The starting design is a nanobody modelled against a thioesterase domain-containing protein from leotiomyceta fungi.

Target: MRESIRLISATGPPSNQKVSCVFELTVTPNFSNRMGNMHGGAVALVFDMATTMCQAPVARQNYWEFGGVSRTLTVTYLRPVRMGMTIEIRCEVLQIGARLATIRGEFWDKADGRLLSVCEHNKVSIQFTGKAAL

Starting binder: QVQLQESGGGLVQPGGSLRLSCAASGSTSSIAYMGWYRQVPGKERELVATIARVGITIFADSARGRFTISRGNAKNTVYLQMNNLKPEDTAVYYCWSYSSGRYSESTWGQGTQVTVSS

Predicted complex (target, then binder):
Amino acid sequence: MRESIRLISATGPPSNQKVSCVFELTVTPNFSNRMGNMHGGAVALVFDMATTMCQAPVARQNYWEFGGVSRTLTVTYLRPVRMGMTIEIRCEVLQIGARLATIRGEFWDKADGRLLSVCEHNKVSIQFTGKAAL
Amino acid sequence: QVQLQESGGGLVQPGGSLRLSCAASGSTSSIAYMGWYRQVPGKERELVATIARVGITIFADSARGRFTISRGNAKNTVYLQMNNLKPEDTAVYYCWSYSSGRYSESTWGQGTQVTVSS
Repeated sequence: MRESIRLISATGPPSNQKVSCVFELTVTPNFSNRMGNMHGGAVALVFDMATTMCQAPVARQNYWEFGGVSRTLTVTYLRPVRMGMTIEIRCEVLQIGARLATIRGEFWDKADGRLLSVCEHNKVSIQFTGKAAL
Repeated sequence: QVQLQESGGGLVQPGGSLRLSCAASGSTSSIAYMGWYRQVPGKERELVATIARVGITIFADSARGRFTISRGNAKNTVYLQMNNLKPEDTAVYYCWSYSSGRYSESTWGQGTQVTVSS
């Protein structure tokens, strides 16, 4: 696999709201426009993947068992993410209960420690009872 | 609605290989990524590997270099090739998918046991 994101660390058992993950990505041409910057859409996709994967292990019987739906995914672009950068993608579940979860994501330039983008991802737990569709 | 069916688990000696398969059915056109988590009894599920429709992959460090994830052609099937298996790889392996679309949702498979033991 030439295009891979690395999960560096994951912390926080299911009952602890300090569930977090750190991923690492080196930005390649496949993520980038012709100007050498990571596409804004690619940034949003990577945030969606990383924040979702950070939260996914909390699933158990009757608790996020069927996952969740995204209510909002908000990305704030602060500095360009350039081809060739290695970034850390830092994710933290800020709050999670039976119905709602808020996950924060951040892109950091690993070389100089600058914040590049931030994300807030709000999810709602899927309630699936098995009753017949109307 | 997406349904996932795992196969390929079993008993293998240390240093051996297994190939896990996960076939998705149902509303598969909206699947954005598929992958594998694993769980040892008493612990949380942990990421092994994920592959997005657009080709992006994510690996846990414990799997990097030994495991490969790939997609089947048009069948919404994902494979986990596991080489040089170690006793600490013993776990239930769960296929997992994430769908985008009208409602983004994740789905878990039933799990397949992998046991690495001499």

Numbering runs sequentially along each chain, without an antibody scheme. The binder's CDR2 pairs backbone to backbone with the target strand carrying Ile5 and Leu7. Binder Tyr33, Ile58 and Trp96 cover a helical target surface formed by Met49, Thr52 and Met53, while CDR3 reaches target Val69. Every structure and effect here comes from computer prediction rather than measurement.

## Design 1

Q: Binder Ser106, in CDR3, grazes the target's Phe66–Gly68 loop. Is p.Ser106Ala predicted to disrupt association?

A: No, association looks unaffected. Ala106 makes a backbone hydrogen bond with target Phe66, but binder Tyr33 loses two, perhaps cancelling the gain. Serine stays.

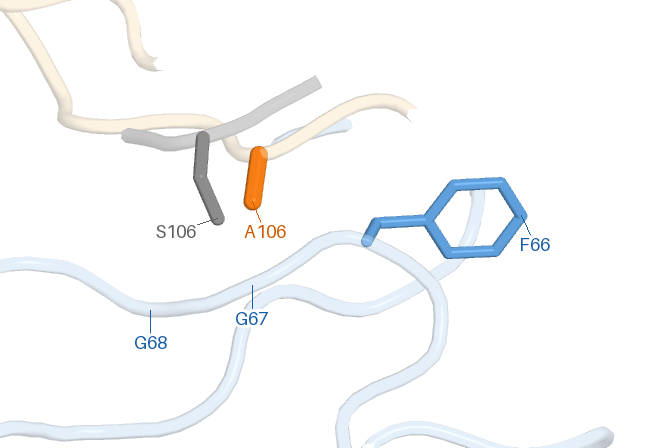
The p.Ser106Ala swap beside target Phe66, Gly67 and Gly68, with close-ups showing old side chains gray, new ones orange and target residues blue. Throughout, dashed lines are the polar contacts of just the one model drawn; the discussion ignores those that don't recur across predictions.

## Design 2

Q: Binder Phe59, in CDR2, bonds through its backbone to target Ile5 and Leu7. Is p.Phe59Met likely to strengthen predicted binding?

A: Yes, likely, and this becomes the running best. Met59 keeps both bonds, and binder Ala60 and Asp61 now engage target Leu7, though binder Tyr33 loses two hydrogen bonds. Flexible methionine may let the strands pair further.

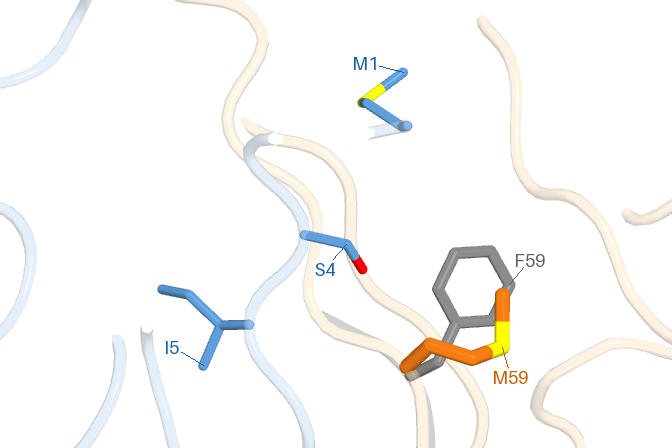
The p.Phe59Met swap near target Met1, Ser4 and Ile5.

## Design 3

Q: Binder Ser100, in CDR3, has no lasting contact. True or false: p.Ser100Arg would boost predicted affinity.

A: True, and the swap joins Met59 in the running best. Arg100 forms a salt bridge with target Asp48, and binder Tyr98 gains a hydrogen bond to target Lys123. The long, positive side chain apparently reaches a charge that serine cannot.

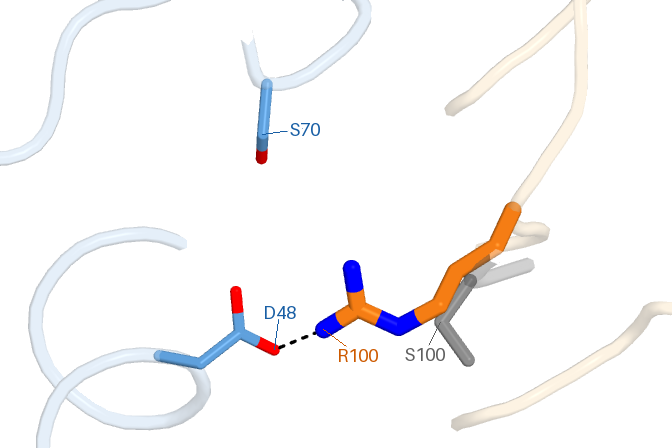
The p.Ser100Arg swap with target Asp48 and Ser70.

## Design 4

Q: Binder Ser104, in CDR3, brushes target Phe66 and Ile126. Is p.Ser104Leu expected to increase affinity?

A: No change is expected. Leu104 rests against target Phe66, but this hydrophobic contact seems to add little. Serine stays.

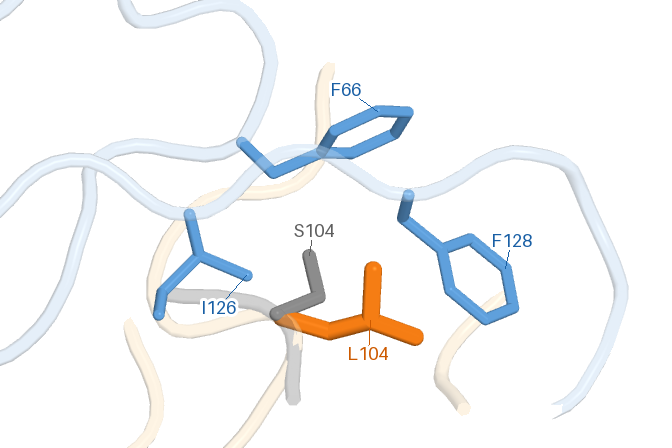
The p.Ser104Leu swap near target Phe66, Ile126 and Phe128.

## Design 5

Q: Binder Thr50, in CDR2, lies against target Met53. Good or bad for predicted binding: p.Thr50Arg?

A: Very bad, so threonine stays. The complex cannot be modelled reliably, leaving the new contacts unknown. A long, charged side chain probably fits poorly against this hydrophobic patch.

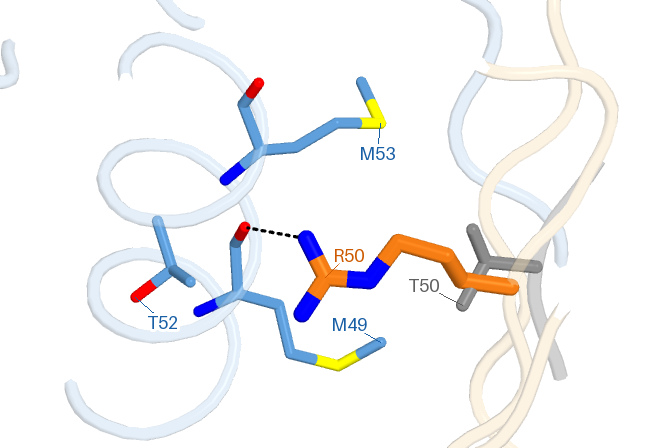
The p.Thr50Arg swap with target Met49, Thr52 and Met53.

## Design 6

Q: Binder Met59 pairs with the target strand, Tyr98 meets target Thr52 and Lys123, and Ser104 and Ser106 adjoin target Phe66. Is p.Met59Phe/p.Tyr98Phe/p.Ser104Glu/p.Ser106Leu predicted to disrupt association?

A: Yes, severely, and none is kept. Glu104 hydrogen-bonds to target Ser70, and Leu106 contacts target Phe66 and Gly67. However, binder contacts with target Leu7, Thr52, Met53 and Lys123 are lost. The blame cannot be assigned to one swap.

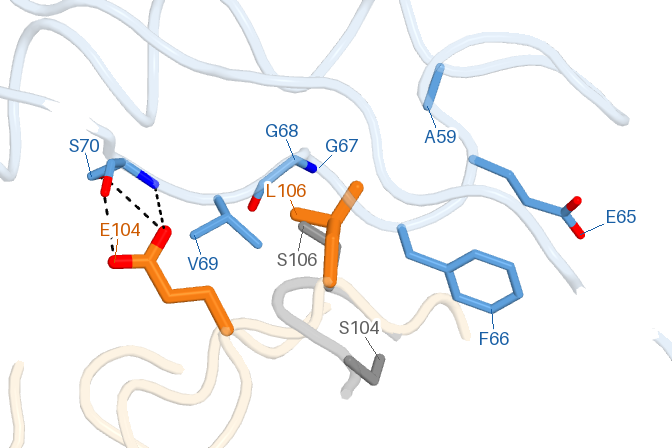
The p.Ser104Glu/p.Ser106Leu swaps near target Phe66, Gly67, Val69 and Ser70, with the old binder laid onto the new pose.

## Design 7

Q: Binder Trp96, in CDR3, covers target Thr52, Met53 and Ala56. Is p.Trp96Asn likely to strengthen predicted binding?

A: No, it probably weakens it, so tryptophan stays. Asn96 holds no stable contact, and binder Tyr33 and Tyr37 lose hydrogen bonds to the target helix. Small, polar asparagine presumably leaves a gap.

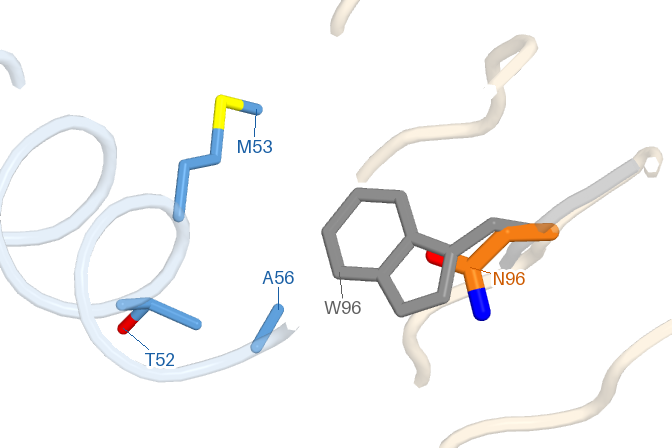
The p.Trp96Asn swap facing target Thr52, Met53 and Ala56.

## Design 8

Q: In the running best, binder Ser106 shares a backbone hydrogen bond with target Phe66. True or false: p.Ser106Glu would boost predicted affinity.

A: False; it goes down, and serine stays. Glu106 contacts target Gly67 but loses that bond, and binder Tyr98 releases target Lys123. A longer, charged side chain may sit badly against this loop.

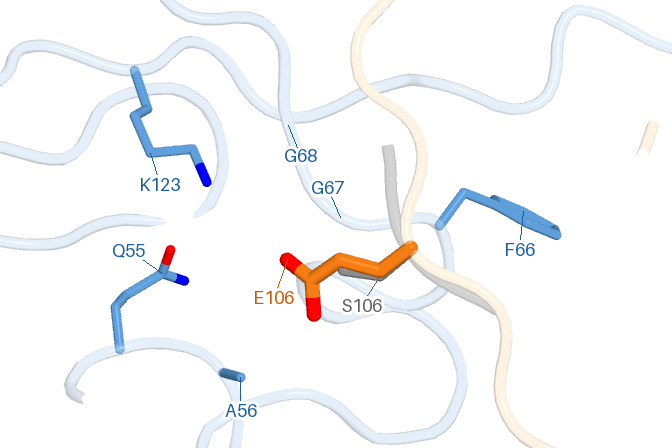
The p.Ser106Glu swap near target Phe66, Gly67, Gly68 and Lys123.

## Design 9

Q: Binder Thr50 still rests on target Met53. Is p.Thr50His expected to increase affinity?

A: No; a large decrease is expected, and threonine stays. His50 still touches target Met53, so the contacts offer no explanation. Together with arginine, it suggests little room for bulky polar groups.

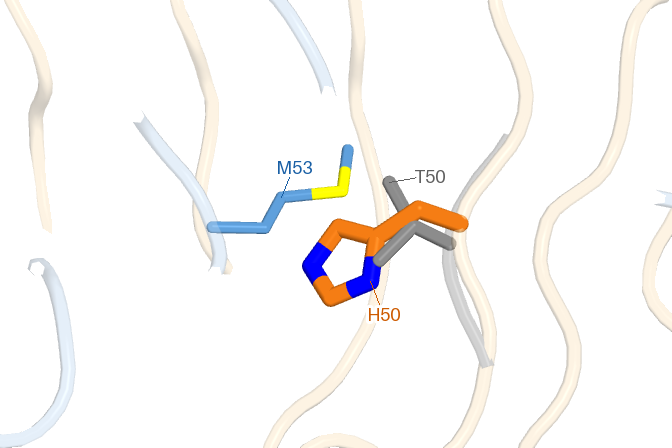
The p.Thr50His swap against target Met53.

## Design 10

Q: Binder Ile58 touches target Ile5, Phe23, Met49 and Met53. Binder Met59 pairs with the target strand, Tyr98 meets target Thr52 and Lys123, and Ser106 bonds to target Phe66. Good or bad for predicted binding: p.Ile58Leu/p.Met59Phe/p.Tyr98Phe/p.Ser106Phe?

A: Very bad, and none is kept. Leu58 loses both target methionines, and Phe98 cannot bond to target Lys123. Phe106 spreads onto target Thr52 and Ala56, while binder Trp96 loses the latter. Crowding is plausible, but no swap is isolated.

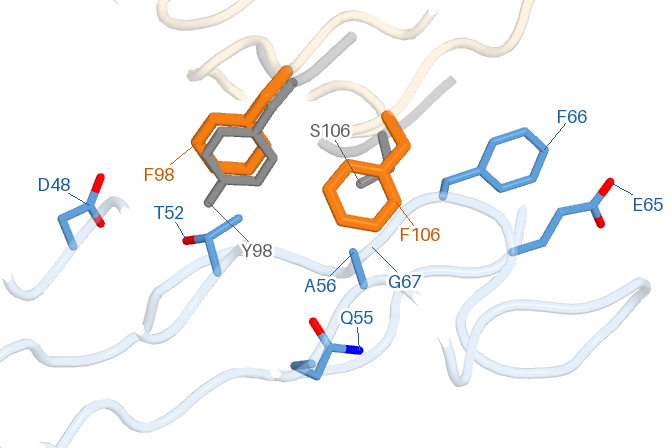
The p.Tyr98Phe/p.Ser106Phe swaps near target Thr52, Ala56, Phe66 and Gly67.

## Design 11

Q: Binder Ala32, in CDR1, has no lasting contact, Ala52 touches target Met49, Met59 pairs with the target strand, and Glu105 skims target Phe66 and Ile126. Is p.Ala32Asp/p.Ala52Thr/p.Met59Phe/p.Glu105Ala predicted to disrupt association?

A: Yes, so the running best stands. Contacts at the swapped positions change little, but binder Leu47 and Ile56 lose target Met53 and Leu45, respectively. Restoring Phe59 may contribute, given design 2, though the other swaps could too.

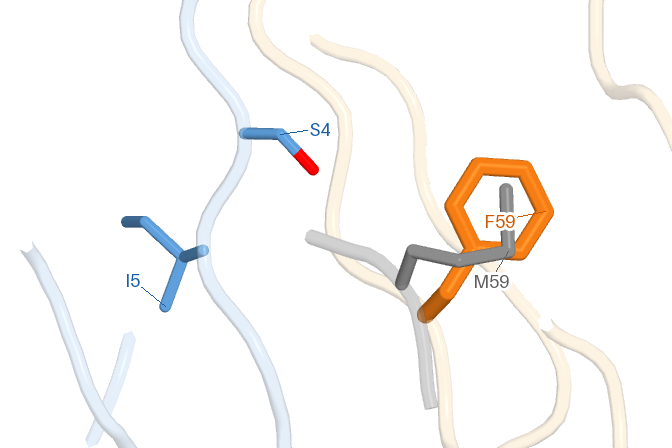
The p.Met59Phe swap near target Ser4 and Ile5.

## Design 12

Q: Binder Ser29 and Ser30, in CDR1, lack lasting contacts, Tyr98 meets target Thr52 and Lys123, and Tyr103 grazes target Ile126. Is p.Ser29Phe/p.Ser30Asn/p.Tyr98Phe/p.Tyr103Val likely to strengthen predicted binding?

A: Yes, likely, and all four enter the running best. Phe29 and Asn30 stay clear of the target, and Val103 only brushes it. Phe98 keeps target Thr52 but releases Lys123, which now forms a salt bridge with binder Glu105. Binder Ser104 settles against target Phe66. CDR3 may be better seated, though no single swap earns the credit.

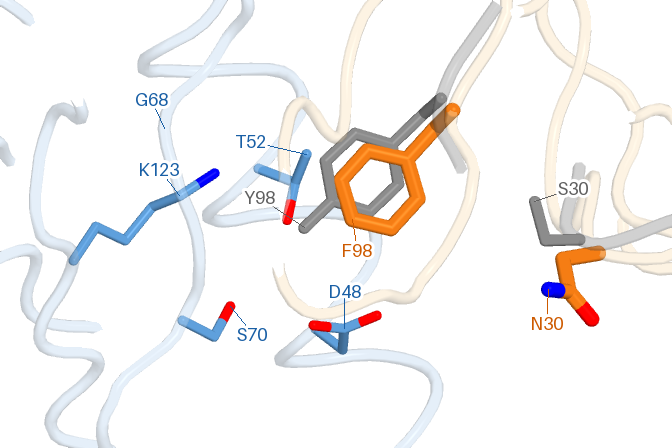
The p.Ser30Asn/p.Tyr98Phe swaps, with target Asp48, Thr52 and Lys123.

## Design 13

Q: Binder Ser104 now touches target Phe66 and hydrogen-bonds to its backbone. True or false: p.Ser104Ile would boost predicted affinity.

A: False; it stays level, and serine remains. Ile104 keeps the contact without the bond. Binder Val103 reaches target Phe128, while binder Glu105 loses its salt bridge. Gains and losses may balance.

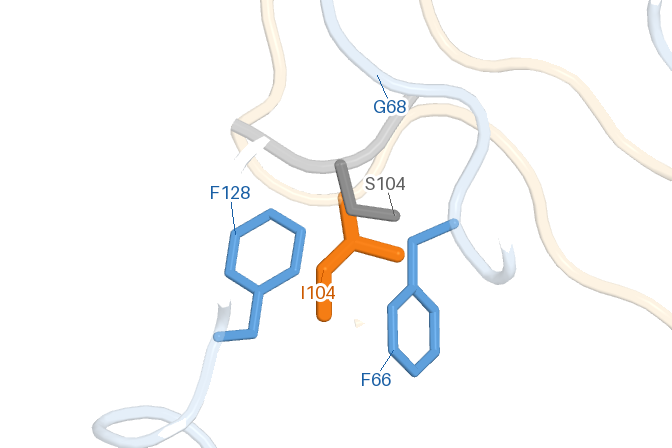
The p.Ser104Ile swap near target Phe66, Gly68 and Phe128.

## Design 14

Q: Binder Glu105 pairs with the backbone of target Phe66 and Gly68 and forms a salt bridge with target Lys123. Is p.Glu105Gln expected to increase affinity?

A: No change is expected, so glutamate stays. Neutral Gln105 loses these bonds and merely skims target Phe66 and Ile126, suggesting that they contribute little overall.

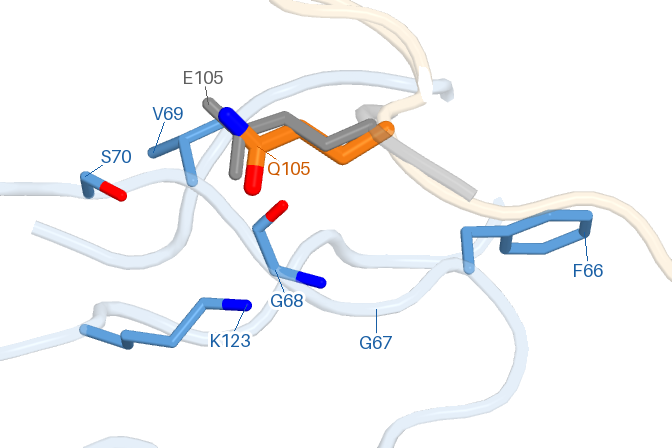
The p.Glu105Gln swap near target Phe66, Gly68 and Lys123.

## Design 15

Q: Binder Ser104 still bonds to target Phe66. Good or bad for predicted binding: p.Ser104Gly?

A: Neither, and serine stays. Gly104 has only glancing contact with the target loop. With leucine and isoleucine also neutral, this side chain seems to matter little.

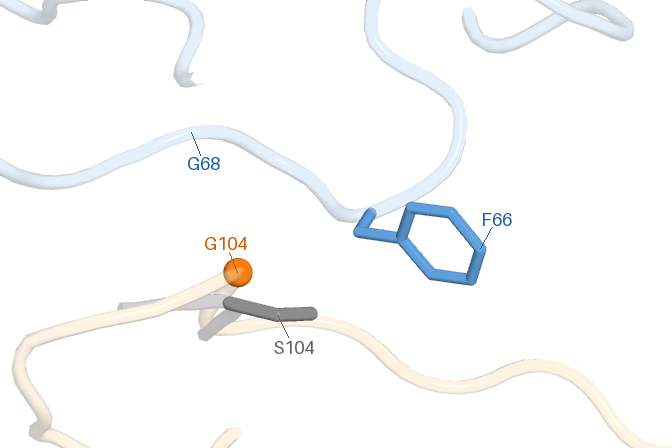
The p.Ser104Gly swap beside target Phe66 and Gly68.

## Design 16

Q: Binder Trp96 still spans target Thr52, Met53 and Ala56. Is p.Trp96Tyr predicted to disrupt association?

A: Yes, so tryptophan stays. Tyr96 keeps target Met53 and Ala56 but loses Thr52, and binder Tyr33 trades its hydrogen bond to target Asp48 for one to Thr52. As with asparagine, a smaller side chain seems unable to replace the broad double ring.

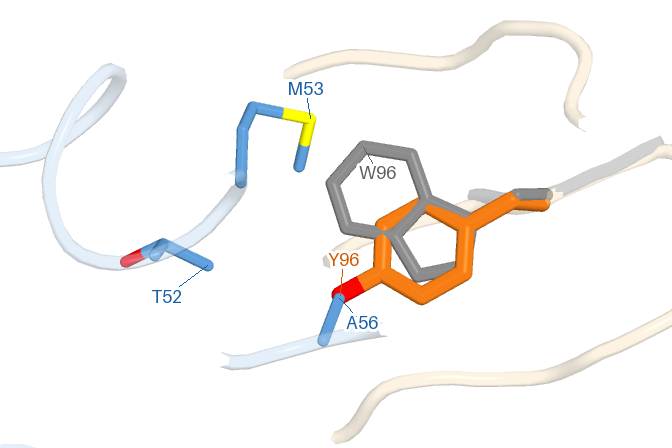
The p.Trp96Tyr swap facing target Thr52, Met53 and Ala56.

## What the target wants

Design 12 is the overall best, carrying p.Ser29Phe/p.Ser30Asn/p.Phe59Met/p.Tyr98Phe/p.Ser100Arg/p.Tyr103Val. It is predicted to bind far better than the start, with a confidently modelled interface.

Final binder: QVQLQESGGGLVQPGGSLRLSCAASGSTFNIAYMGWYRQVPGKERELVATIARVGITIMADSARGRFTISRGNAKNTVYLQMNNLKPEDTAVYYCWSFSRGRVSESTWGQGTQVTVSS

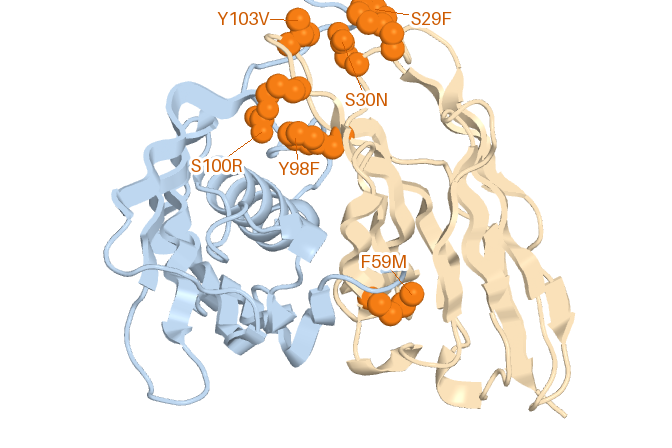
The final complex, with the target pale blue, the binder pale orange and side chains that differ from the start as orange spheres.

The predictions favor close hydrophobic cover of the target helix around Met49, Thr52, Met53 and Ala56. That means broad tryptophan at binder position 96 and compact threonine at 50. Binder Tyr33, Ile56 and Ile58 also cover this surface, though none is tested alone. Methionine is favored over phenylalanine at binder position 59, along the target's Ile5–Leu7 strand, and arginine at 100 supplies a positive partner for target Asp48.

The binder's Phe29, Asn30, Phe98 and Val103 are supported only as a set. Binder position 104 tolerates several uncharged residues, 105 accepts glutamine, and 106 appears best kept small. The predictions argue against shrinking binder Trp96, placing bulky polar groups at 50 or putting glutamate at 106, and they give little reward for extra hydrophobic contact with target Phe66.